# Designing a nanobody against YheA

The target is the UPF0342 protein YheA.

Target sequence: MAVNFYDVAYDLENALRGSEEFTRLKNLYDEVNADESAKRMFENFRDVQLRLQQKQMAGEEITQEEVTQAQKTVALVQQHEKISQLMEAEQRMSMLIGELNKIIMKPLEELYGSVEG

Starting nanobody (numbered sequentially, not by an antibody scheme): QVQLVESGGGLVQPGRSLRLSCAASGYDIVLSELAWYRQAPGKQRELVASINPFNYTNYADSVKGRFTISRDNGKNTVYLQMNSLKPEDTAVYYCNVDYGAYWGQGTQVTVSS

Predicted complex (target, then binder):
């Protein structure tokens, strides 16, 4: 019987949804979004982060005012325990996804060499 | 024109220390996730350490307790302090910004008696 890639992919999705890493991330995300003040603070941090990243990737220099705003945003978020825990959980999830991607890409890396050689 | 320039690599004896630096230009790291990866000959590039904008860190099991990642946003620089070096730490070390968005050219670390 041939393996259906999509059936296996959905099994992986289900495993991820049940993982300790995703469960913790979801619980912290829900906690932050249930607190209106925390939600606004987290959304503002993320908006500033995305805007600065996109601007710099487009080759634009960011202003001192933008750097100062970013520093203030970091200082506020660092004082908030649940947002800090959410950010830590996001980092762990990103590492897990990275490891899964390495497994998926292994056949291609073996064929072409690592780092798209 | 983003550049990440690693420095501080070299040849050292087992048990010694090195401090790697990665200076960014053309990109301000204030809100970035930063990481060090390494790649030994014939092996896949592996994560060594990461640090988020709030100074939360993660380490590969093989380096926990020996390596310390840190950042200095004012100097736009990320560091890797490598203590108690072992021959198995021999690799090219790469600095990374924002989950693979930018990579340095690498600096060689060789631990050999």
């Amino acid at each position: 019987m041939a393996v259906n890639f999509y059936d296996v992919a959905y099994d992986l999705e289900n495993a991820l949804r049940g993982s300790e890493e995703f469960t913790r991330l979801k619980n912290l995300y829900d906690e932050v979004n249930a607190d209106e003040s925390a939600k606004r603070m987290f959304e503002n941090f993320r908006d500033v982060q995305l805007r600065l990243q996109q601007k710099q990737m487009a080759g634009e220099e960011i202003t001192q005012e933008e750097v100062t705003q970013a520093q203030k945003t970091v200082a506020l978020v660092q004082q908030h325990e649940k947002i800090s825990q959410l950010m830590e959980a996001e980092q762990r999830m990103s590492m897990l996804i990275g490891e899964l991607n390495k497994i998926i890409m292994k056949p291609l890396e073996e064929l072409y060499g690592s780092v798209e050689g | 024109q983003v550049q990440l320039v690693e420095s501080g690599g070299g040849l050292v004896q087992p048990g010694r220390s090195l401090r790697l630096s990665c200076a960014a230009s053309g990109y301000d790291i204030v809100l970035s996730e930063l990481a060090w990866y390494r790649q030994a000959p014939g092996k896949q590039r592996e994560l060594v350490a990461s640090i988020n904008p709030f100074n939360y860190t993660n380490y590969a099991d093989s380096v926990k307790g020996r390596f310390t990642i840190s950042r200095d946003n004012g100097k736009n620089t990320v560091y890797l302090q490598m203590n108690s070096l072992k021959p198995e730490d021999t690799a090219v070390y790469y600095c990374n910004v924002d989950y693979g968005a930018y990579w340095g050219q690498g600096t060689q670390v060789t631990v050999s008696s």

All structures and binding effects described here are computed predictions, not laboratory measurements.

## 1. Tyr56Asn

Tyr56Asn leaves the binder's predicted hold on the target neither tighter nor looser. In CDR2, the tyrosine rests against target Ser84, whereas the asparagine lies against Glu88 and makes a backbone hydrogen bond to Gln91. The exchange appears to be an even one, and the starting sequence remains the working design.

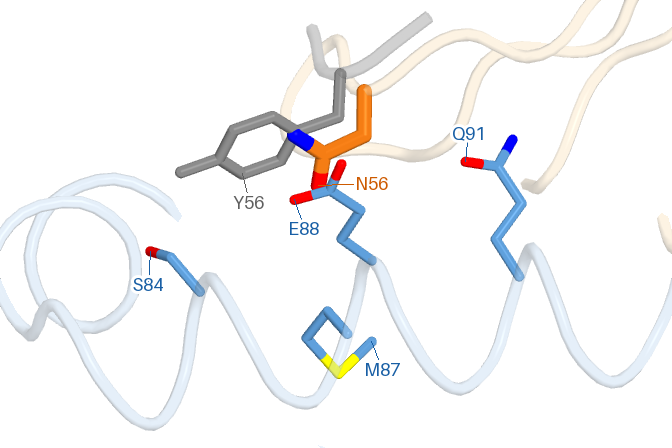
Tyr56Asn, with the old side chain in gray, the new one in orange, and target Ser84, Met87, Glu88 and Gln91 in blue. Only one of the repeated predictions is pictured each time, with dashes for its possible hydrogen bonds; the text follows the consensus of the predictions, so the two can differ.

## 2. Asn52Ser

After Asn52Ser, the binder is expected to show a large loss in affinity. This CDR2 asparagine sits against target Gln91, and with serine the model finds no reliable binding arrangement. Serine may be too short to reach the glutamine or to support the loop's shape. Asn52 stays.

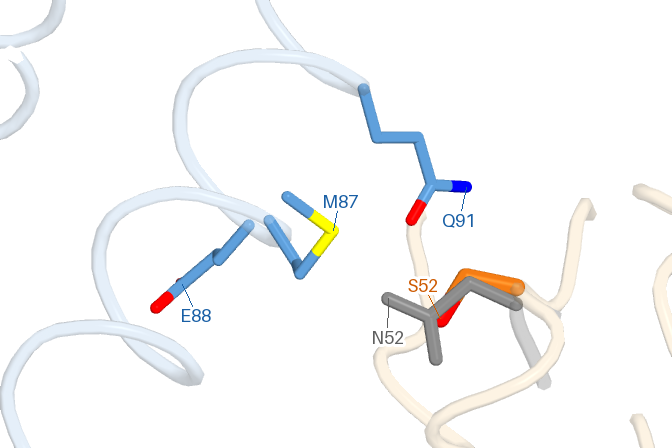
Asn52Ser beside target Met87, Glu88 and Gln91.

## 3. Tyr99Asn

The modelled interface after Tyr99Asn is plausibly more stable. The CDR3 tyrosine presses on target Ser94, which the asparagine only grazes, so added contact cannot account for the gain. Perhaps a bulky ring is awkward beside this small polar residue. The variant becomes the working design.

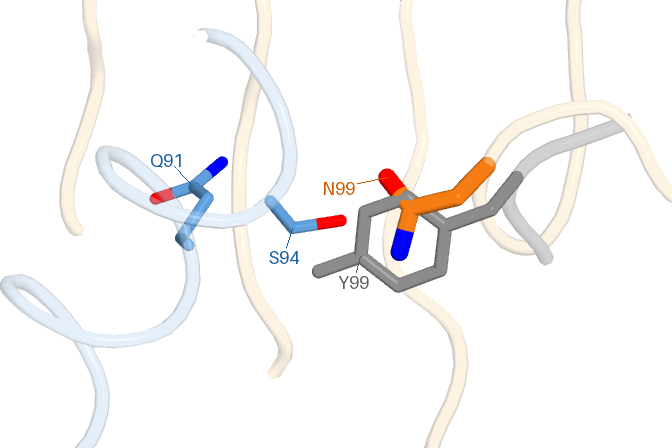
Tyr99Asn near target Gln91 and Ser94.

## 4. Phe54Leu

With Phe54Leu, predicted binding improves greatly over the working design. The CDR2 phenylalanine occupies a mostly hydrophobic patch formed by target Phe45, Val74, Val77, Gln78 and Met87. Leucine gives up Phe45, adds Ser84 and keeps the rest, including a backbone hydrogen bond to Gln78.

Elsewhere, binder Asn52 settles against target Gln91, binder Tyr56 forms a backbone hydrogen bond to that same glutamine, and framework Gln44 bonds to the backbone of target Lys102. A smaller, still nonpolar side chain probably lets the whole binder seat better. Leu54 is carried forward.

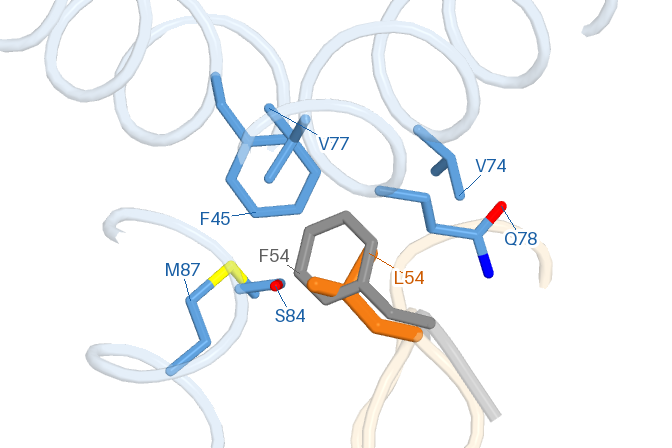
Phe54Leu among target Phe45, Val74, Val77, Gln78, Ser84 and Met87.

## 5. Tyr56Glu

Tyr56Glu makes the predicted hold on the target much looser. The tyrosine now lies against target Ser84 and Glu88, with its backbone bonded to Gln91; the glutamate variant has no dependable docked structure. Since neutral asparagine was tolerated here, repulsion from Glu88 is a likely cause. The substitution is dropped.

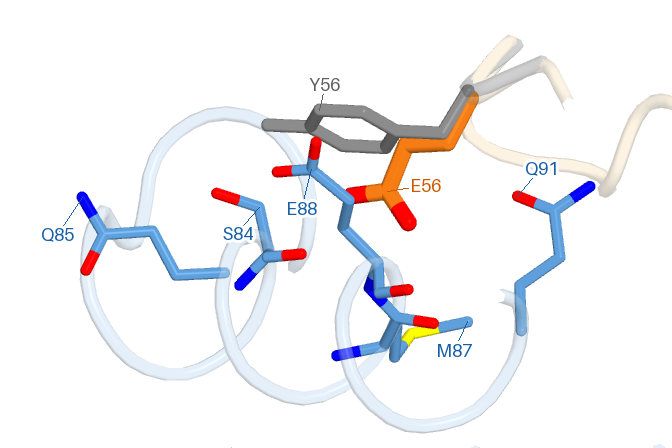
Tyr56Glu laid onto the earlier design's pose, near target Ser84, Glu88 and Gln91.

## 6. Tyr59Ser

After Tyr59Ser, the binder is predicted to roughly match the working design in affinity. Either side chain at this CDR2 position only brushes target Met95. Binder Gln44 trades its hydrogen bond to target Lys102 for one to Glu109, and binder Asn58 loses its bond to Gln91. The ring seems to contribute little, and the working design is unchanged.

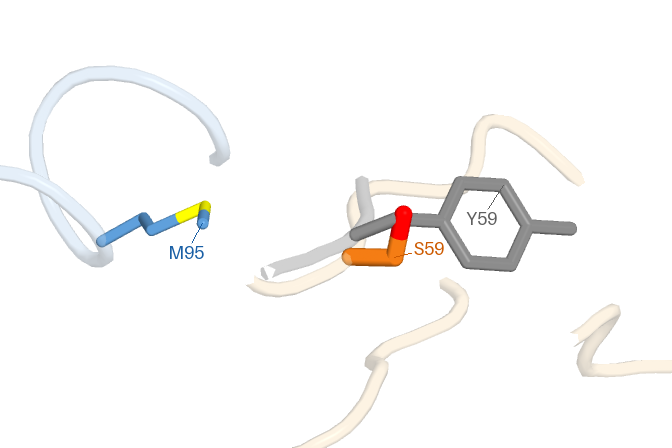
Tyr59Ser near target Met95.

## 7. Leu54His

Leu54His is predicted to leave the interface far less stable. Leucine nestles among target Val74, Val77, Gln78, Ser84 and Met87, but with histidine the model cannot place the binder with confidence. Burying histidine's polar nitrogens against valines and methionine would be costly, which may explain why it fares so much worse than leucine or phenylalanine. Leu54 stays.

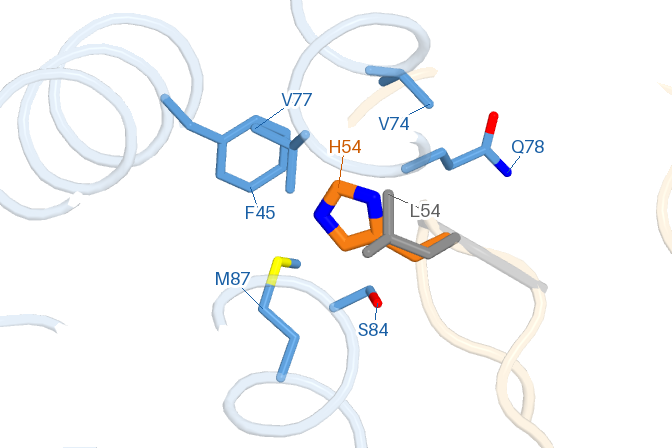
Leu54His laid onto the earlier design's pose, among target Phe45, Val74, Val77, Gln78 and Met87.

## 8. Tyr27Asp

With Tyr27Asp, computed binding deteriorates sharply. The CDR1 tyrosine lies against target Gln56. Aspartate keeps that contact, also touches Ile62 and hydrogen-bonds to its backbone, yet the neighbors shift. Binder Asp28 moves from target Ile62 to Val67, Val30 leaves target Ala70, and Gln44 loses its bond to target Lys102. New contacts from binder Leu31 and Asn58 do not make up the difference.

A short, charged side chain may be a poor substitute for a broad ring that helps position the loop. Tyr27 is retained.

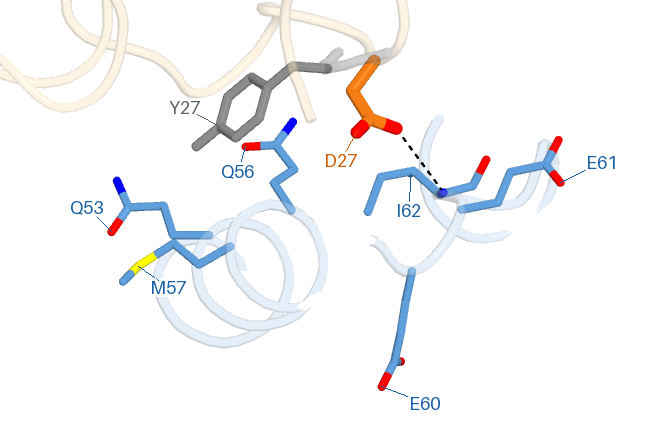
Tyr27Asp near target Gln56, Glu60, Glu61 and Ile62.

## 9. Tyr27Arg

Tyr27Arg gives a much looser predicted hold on the target. Arginine preserves the contact with target Gln56 and adds a hydrogen bond to it. Binder Val30 gains target Gln71, while Tyr102 in CDR3 loses target Met57.

Opposite charges both fare badly here despite new hydrogen bonds, which suggests that the neutral aromatic ring is what matters. The tyrosine stays.

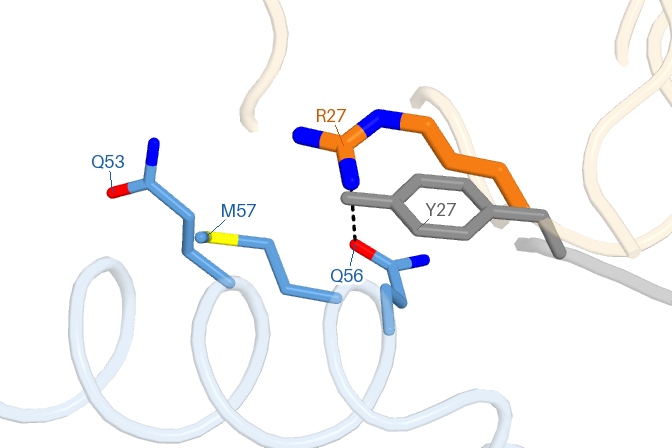
Tyr27Arg beside target Gln53, Gln56 and Met57.

## 10. Asn58Ile

After Asn58Ile, the binder is expected to gain affinity over the working design. The CDR2 asparagine hydrogen-bonds to target Gln91 and touches Met95. Isoleucine cannot make that bond, but fits against Gln91, Arg92 and Met95, whose long side chains offer nonpolar surface.

Binder Asn52 now hydrogen-bonds to Gln91, Pro53 meets target Met87, and Arg45 makes a backbone bond to target Lys102, although Tyr56 leaves target Ser84. The gain probably comes from better packing while Gln91 still has polar partners. This variant becomes the working design.

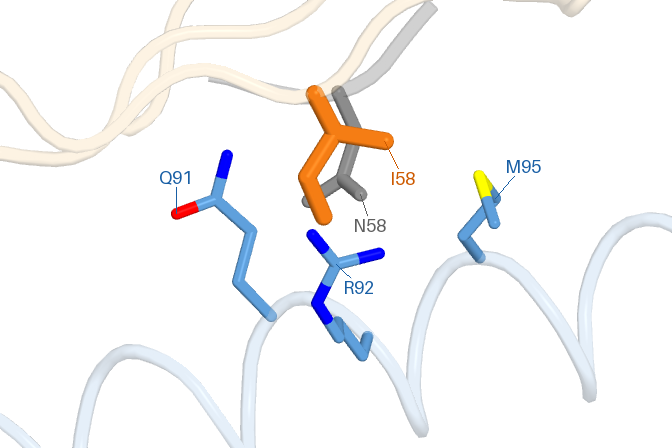
Asn58Ile against target Gln91, Arg92 and Met95.

## 11. Ile51Tyr

The computed interface after Ile51Tyr is plausibly much less stable. Both residues at this CDR2 position scarcely reach target Gln91, so the damage seems indirect. Binder Tyr56 loses its backbone bond to Gln91, Gln44 comes away from target Lys106, and Asp98 loses its bond to target Gln53. This isoleucine usually points into a nanobody's core, where a tyrosine could distort the loop. Ile51 is kept.

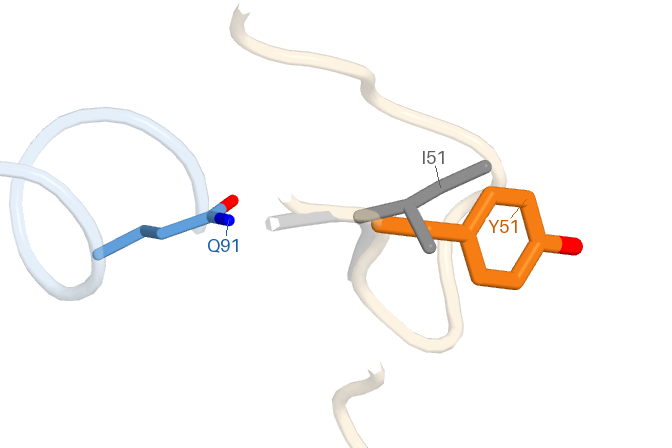
Ile51Tyr near target Gln91.

## 12. Asp28Glu

With Asp28Glu, predicted binding holds steady. Both CDR1 residues make a backbone hydrogen bond to target Gln56 and touch Ile62, and the longer glutamate also reaches Val67. Binder Val30 picks up target Gln71, while Asp98 loses its bond to target Gln53. The extra reach brings no clear benefit, so Asp28 remains.

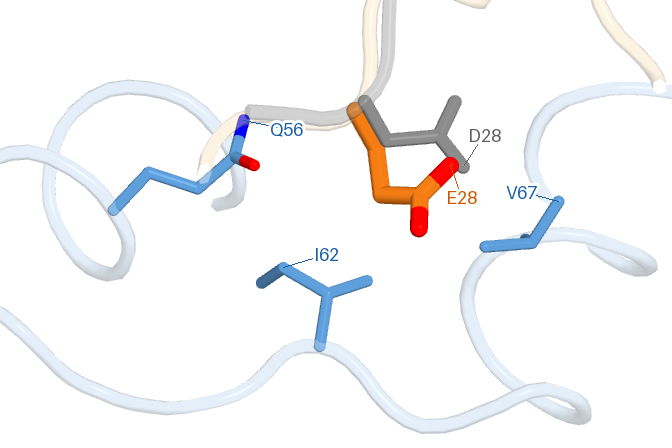
Asp28Glu beside target Gln56, Ile62 and Val67.

## 13. Asp28Ile

Asp28Ile neither tightens nor loosens the predicted hold. Isoleucine keeps the backbone bond to target Gln56 and the contact with Ile62, and adds Val67. Binder Val30 and Leu31 gain target Gln71 and Leu52 respectively, and Asp98 again loses its bond to target Gln53.

Acidic and hydrophobic side chains do about equally well, perhaps because the hydrogen bond here uses the main chain. The working design is unchanged.

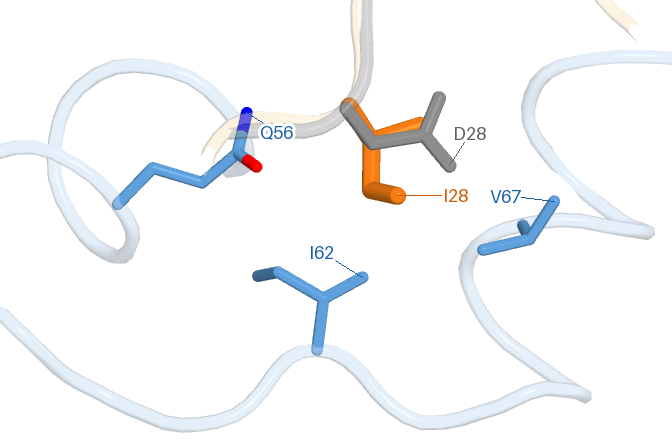
Asp28Ile beside target Gln56, Ile62 and Val67.

## 14. Leu31Gln

After Leu31Gln, the binder is predicted to suffer a large loss in affinity. This CDR1 leucine fits among target Phe45, Val48, Gln49 and Ala70 and makes a backbone hydrogen bond to Gln49. With glutamine, no trustworthy complex emerges. Its amide is likely too polar for this largely hydrophobic pocket, and the variant is set aside.

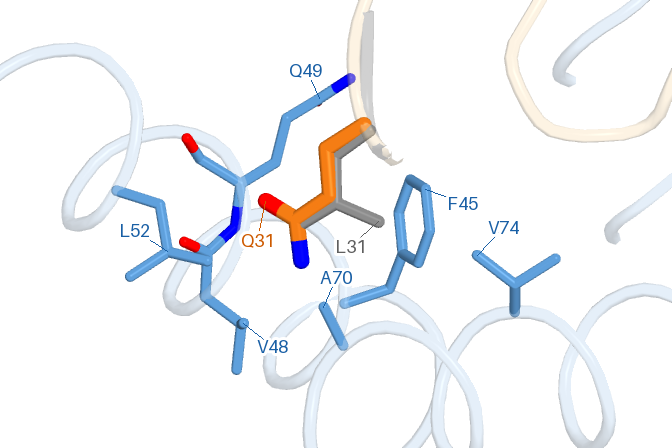
Leu31Gln laid onto the earlier design's pose, among target Phe45, Val48, Gln49 and Ala70.

## 15. Leu31Glu

Leu31Glu is predicted to make the interface far less stable. Again the model cannot settle on a bound arrangement. Glutamate would have to shed water and bury a charge among target Phe45, Val48 and Ala70. Taken with the glutamine result, this points to a need for nonpolar character, and Leu31 stays.

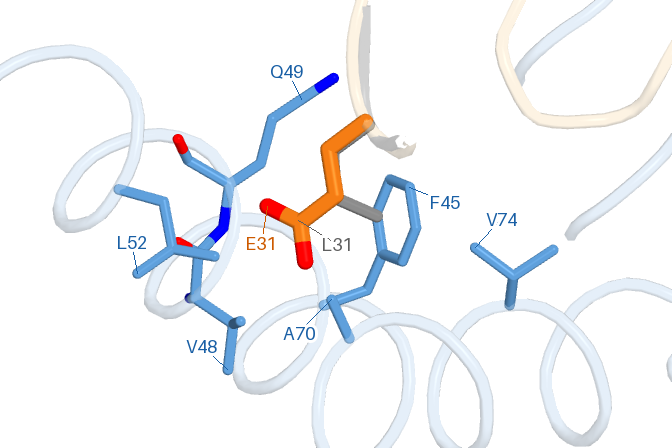
Leu31Glu laid onto the earlier design's pose, among target Phe45, Val48, Gln49 and Ala70.

## 16. Tyr56Phe

With Tyr56Phe, computed binding stays about level. In the working design, the tyrosine lies against target Glu88 and Arg92 and hydrogen-bonds to Arg92. Phenylalanine loses the arginine but keeps Glu88 and the backbone bond to target Gln91. The hydroxyl therefore looks dispensable, consistent with the earlier tolerance of asparagine. Tyr56 is retained.

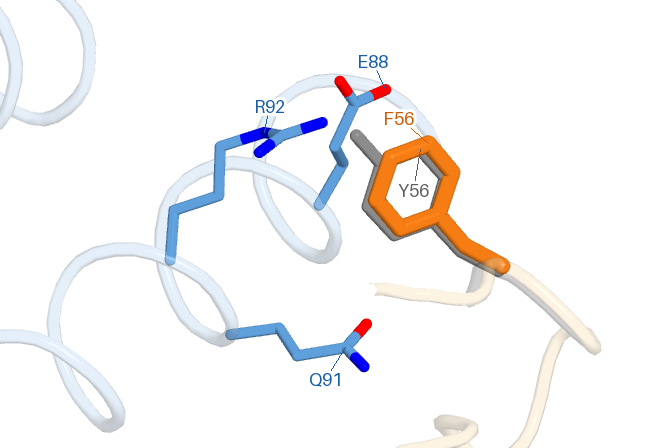
Tyr56Phe beside target Glu88, Gln91 and Arg92.

## 17. Asn99Ser

Asn99Ser leaves the predicted hold on the target essentially unchanged. Asparagine only skims target Ser94, and serine makes no persistent contact at all. This supports the idea that the earlier gain came from removing tyrosine rather than from anything particular to asparagine. Asn99 stays.

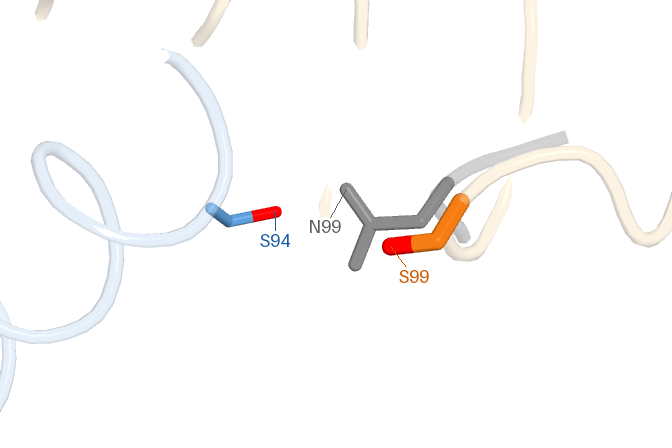
Asn99Ser near target Ser94.

## 18. Asp98Asn

After Asp98Asn, the binder is expected to be on a par with the working design in affinity. The CDR3 aspartate hydrogen-bonds to target Gln53, which asparagine hardly contacts. The bond seems to be worth little, perhaps because water can satisfy both partners just as well. The substitution is not adopted.

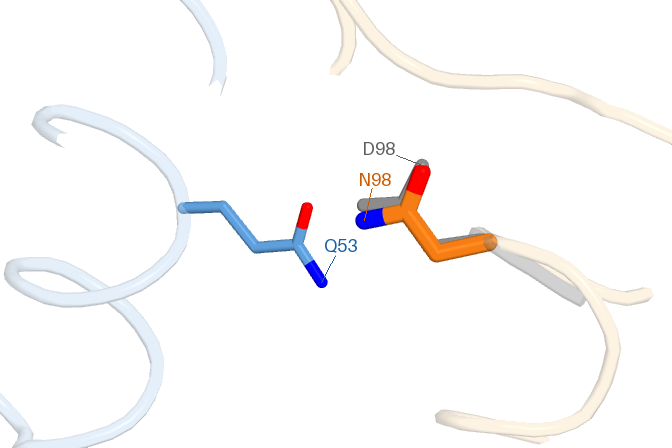
Asp98Asn near target Gln53.

## 19. Asn99His

The modelled interface after Asn99His is plausibly as stable as before. Histidine forms a hydrogen bond to target Ser94, which asparagine only brushes, but brings no clear gain. Side chains smaller than tyrosine appear to serve similarly here, with or without that bond, and Asn99 remains.

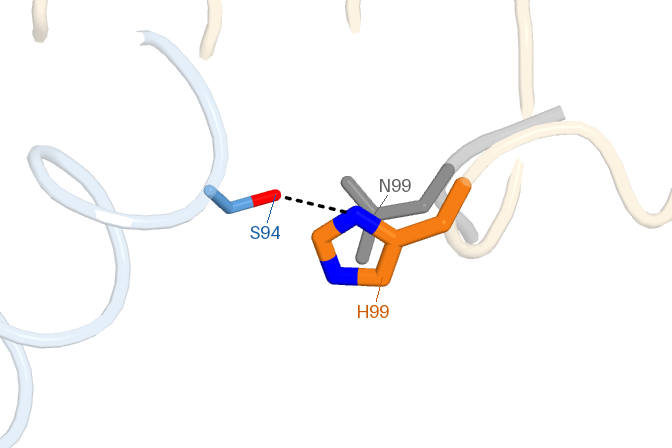
Asn99His beside target Ser94.

## The best design

The best design carries Tyr99Asn + Phe54Leu + Asn58Ile. It is predicted to bind far better than the starting nanobody, and its interface is modelled with confidence.

Final sequence: QVQLVESGGGLVQPGRSLRLSCAASGYDIVLSELAWYRQAPGKQRELVASINPLNYTIYADSVKGRFTISRDNGKNTVYLQMNSLKPEDTAVYYCNVDNGAYWGQGTQVTVSS

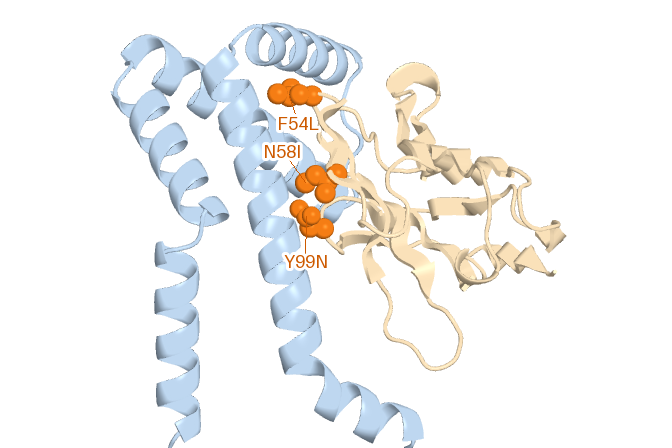
The whole final complex, with the target in pale blue, the binder in pale orange, and the side chains that differ from the start as orange spheres.

## What YheA wants from a binder

The predictions favor nonpolar side chains at three binder positions. Leu31 fills the pocket at target Phe45, Val48 and Ala70. Leu54 suits the patch at target Val74, Val77 and Met87 better than phenylalanine does. Ile58 covers target Gln91, Arg92 and Met95.

They also favor keeping Tyr27 against target Gln56, Asn52 against target Gln91, and Ile51 as a likely support for CDR2. Binder position 56 accepts the neutral residues tried, and position 99 does better with a polar side chain smaller than tyrosine. Positions 28, 59 and 98 tolerate the substitutions made there.

The changes to avoid, on these predictions, are polar or charged residues in the pockets at binder positions 31 and 54, a charge in place of Tyr27, an acid at 56 beside target Glu88, extra bulk at 51, and shortening Asn52 to serine. Throughout, a well-fitting nonpolar side chain is a better guide to predicted binding than an added hydrogen bond.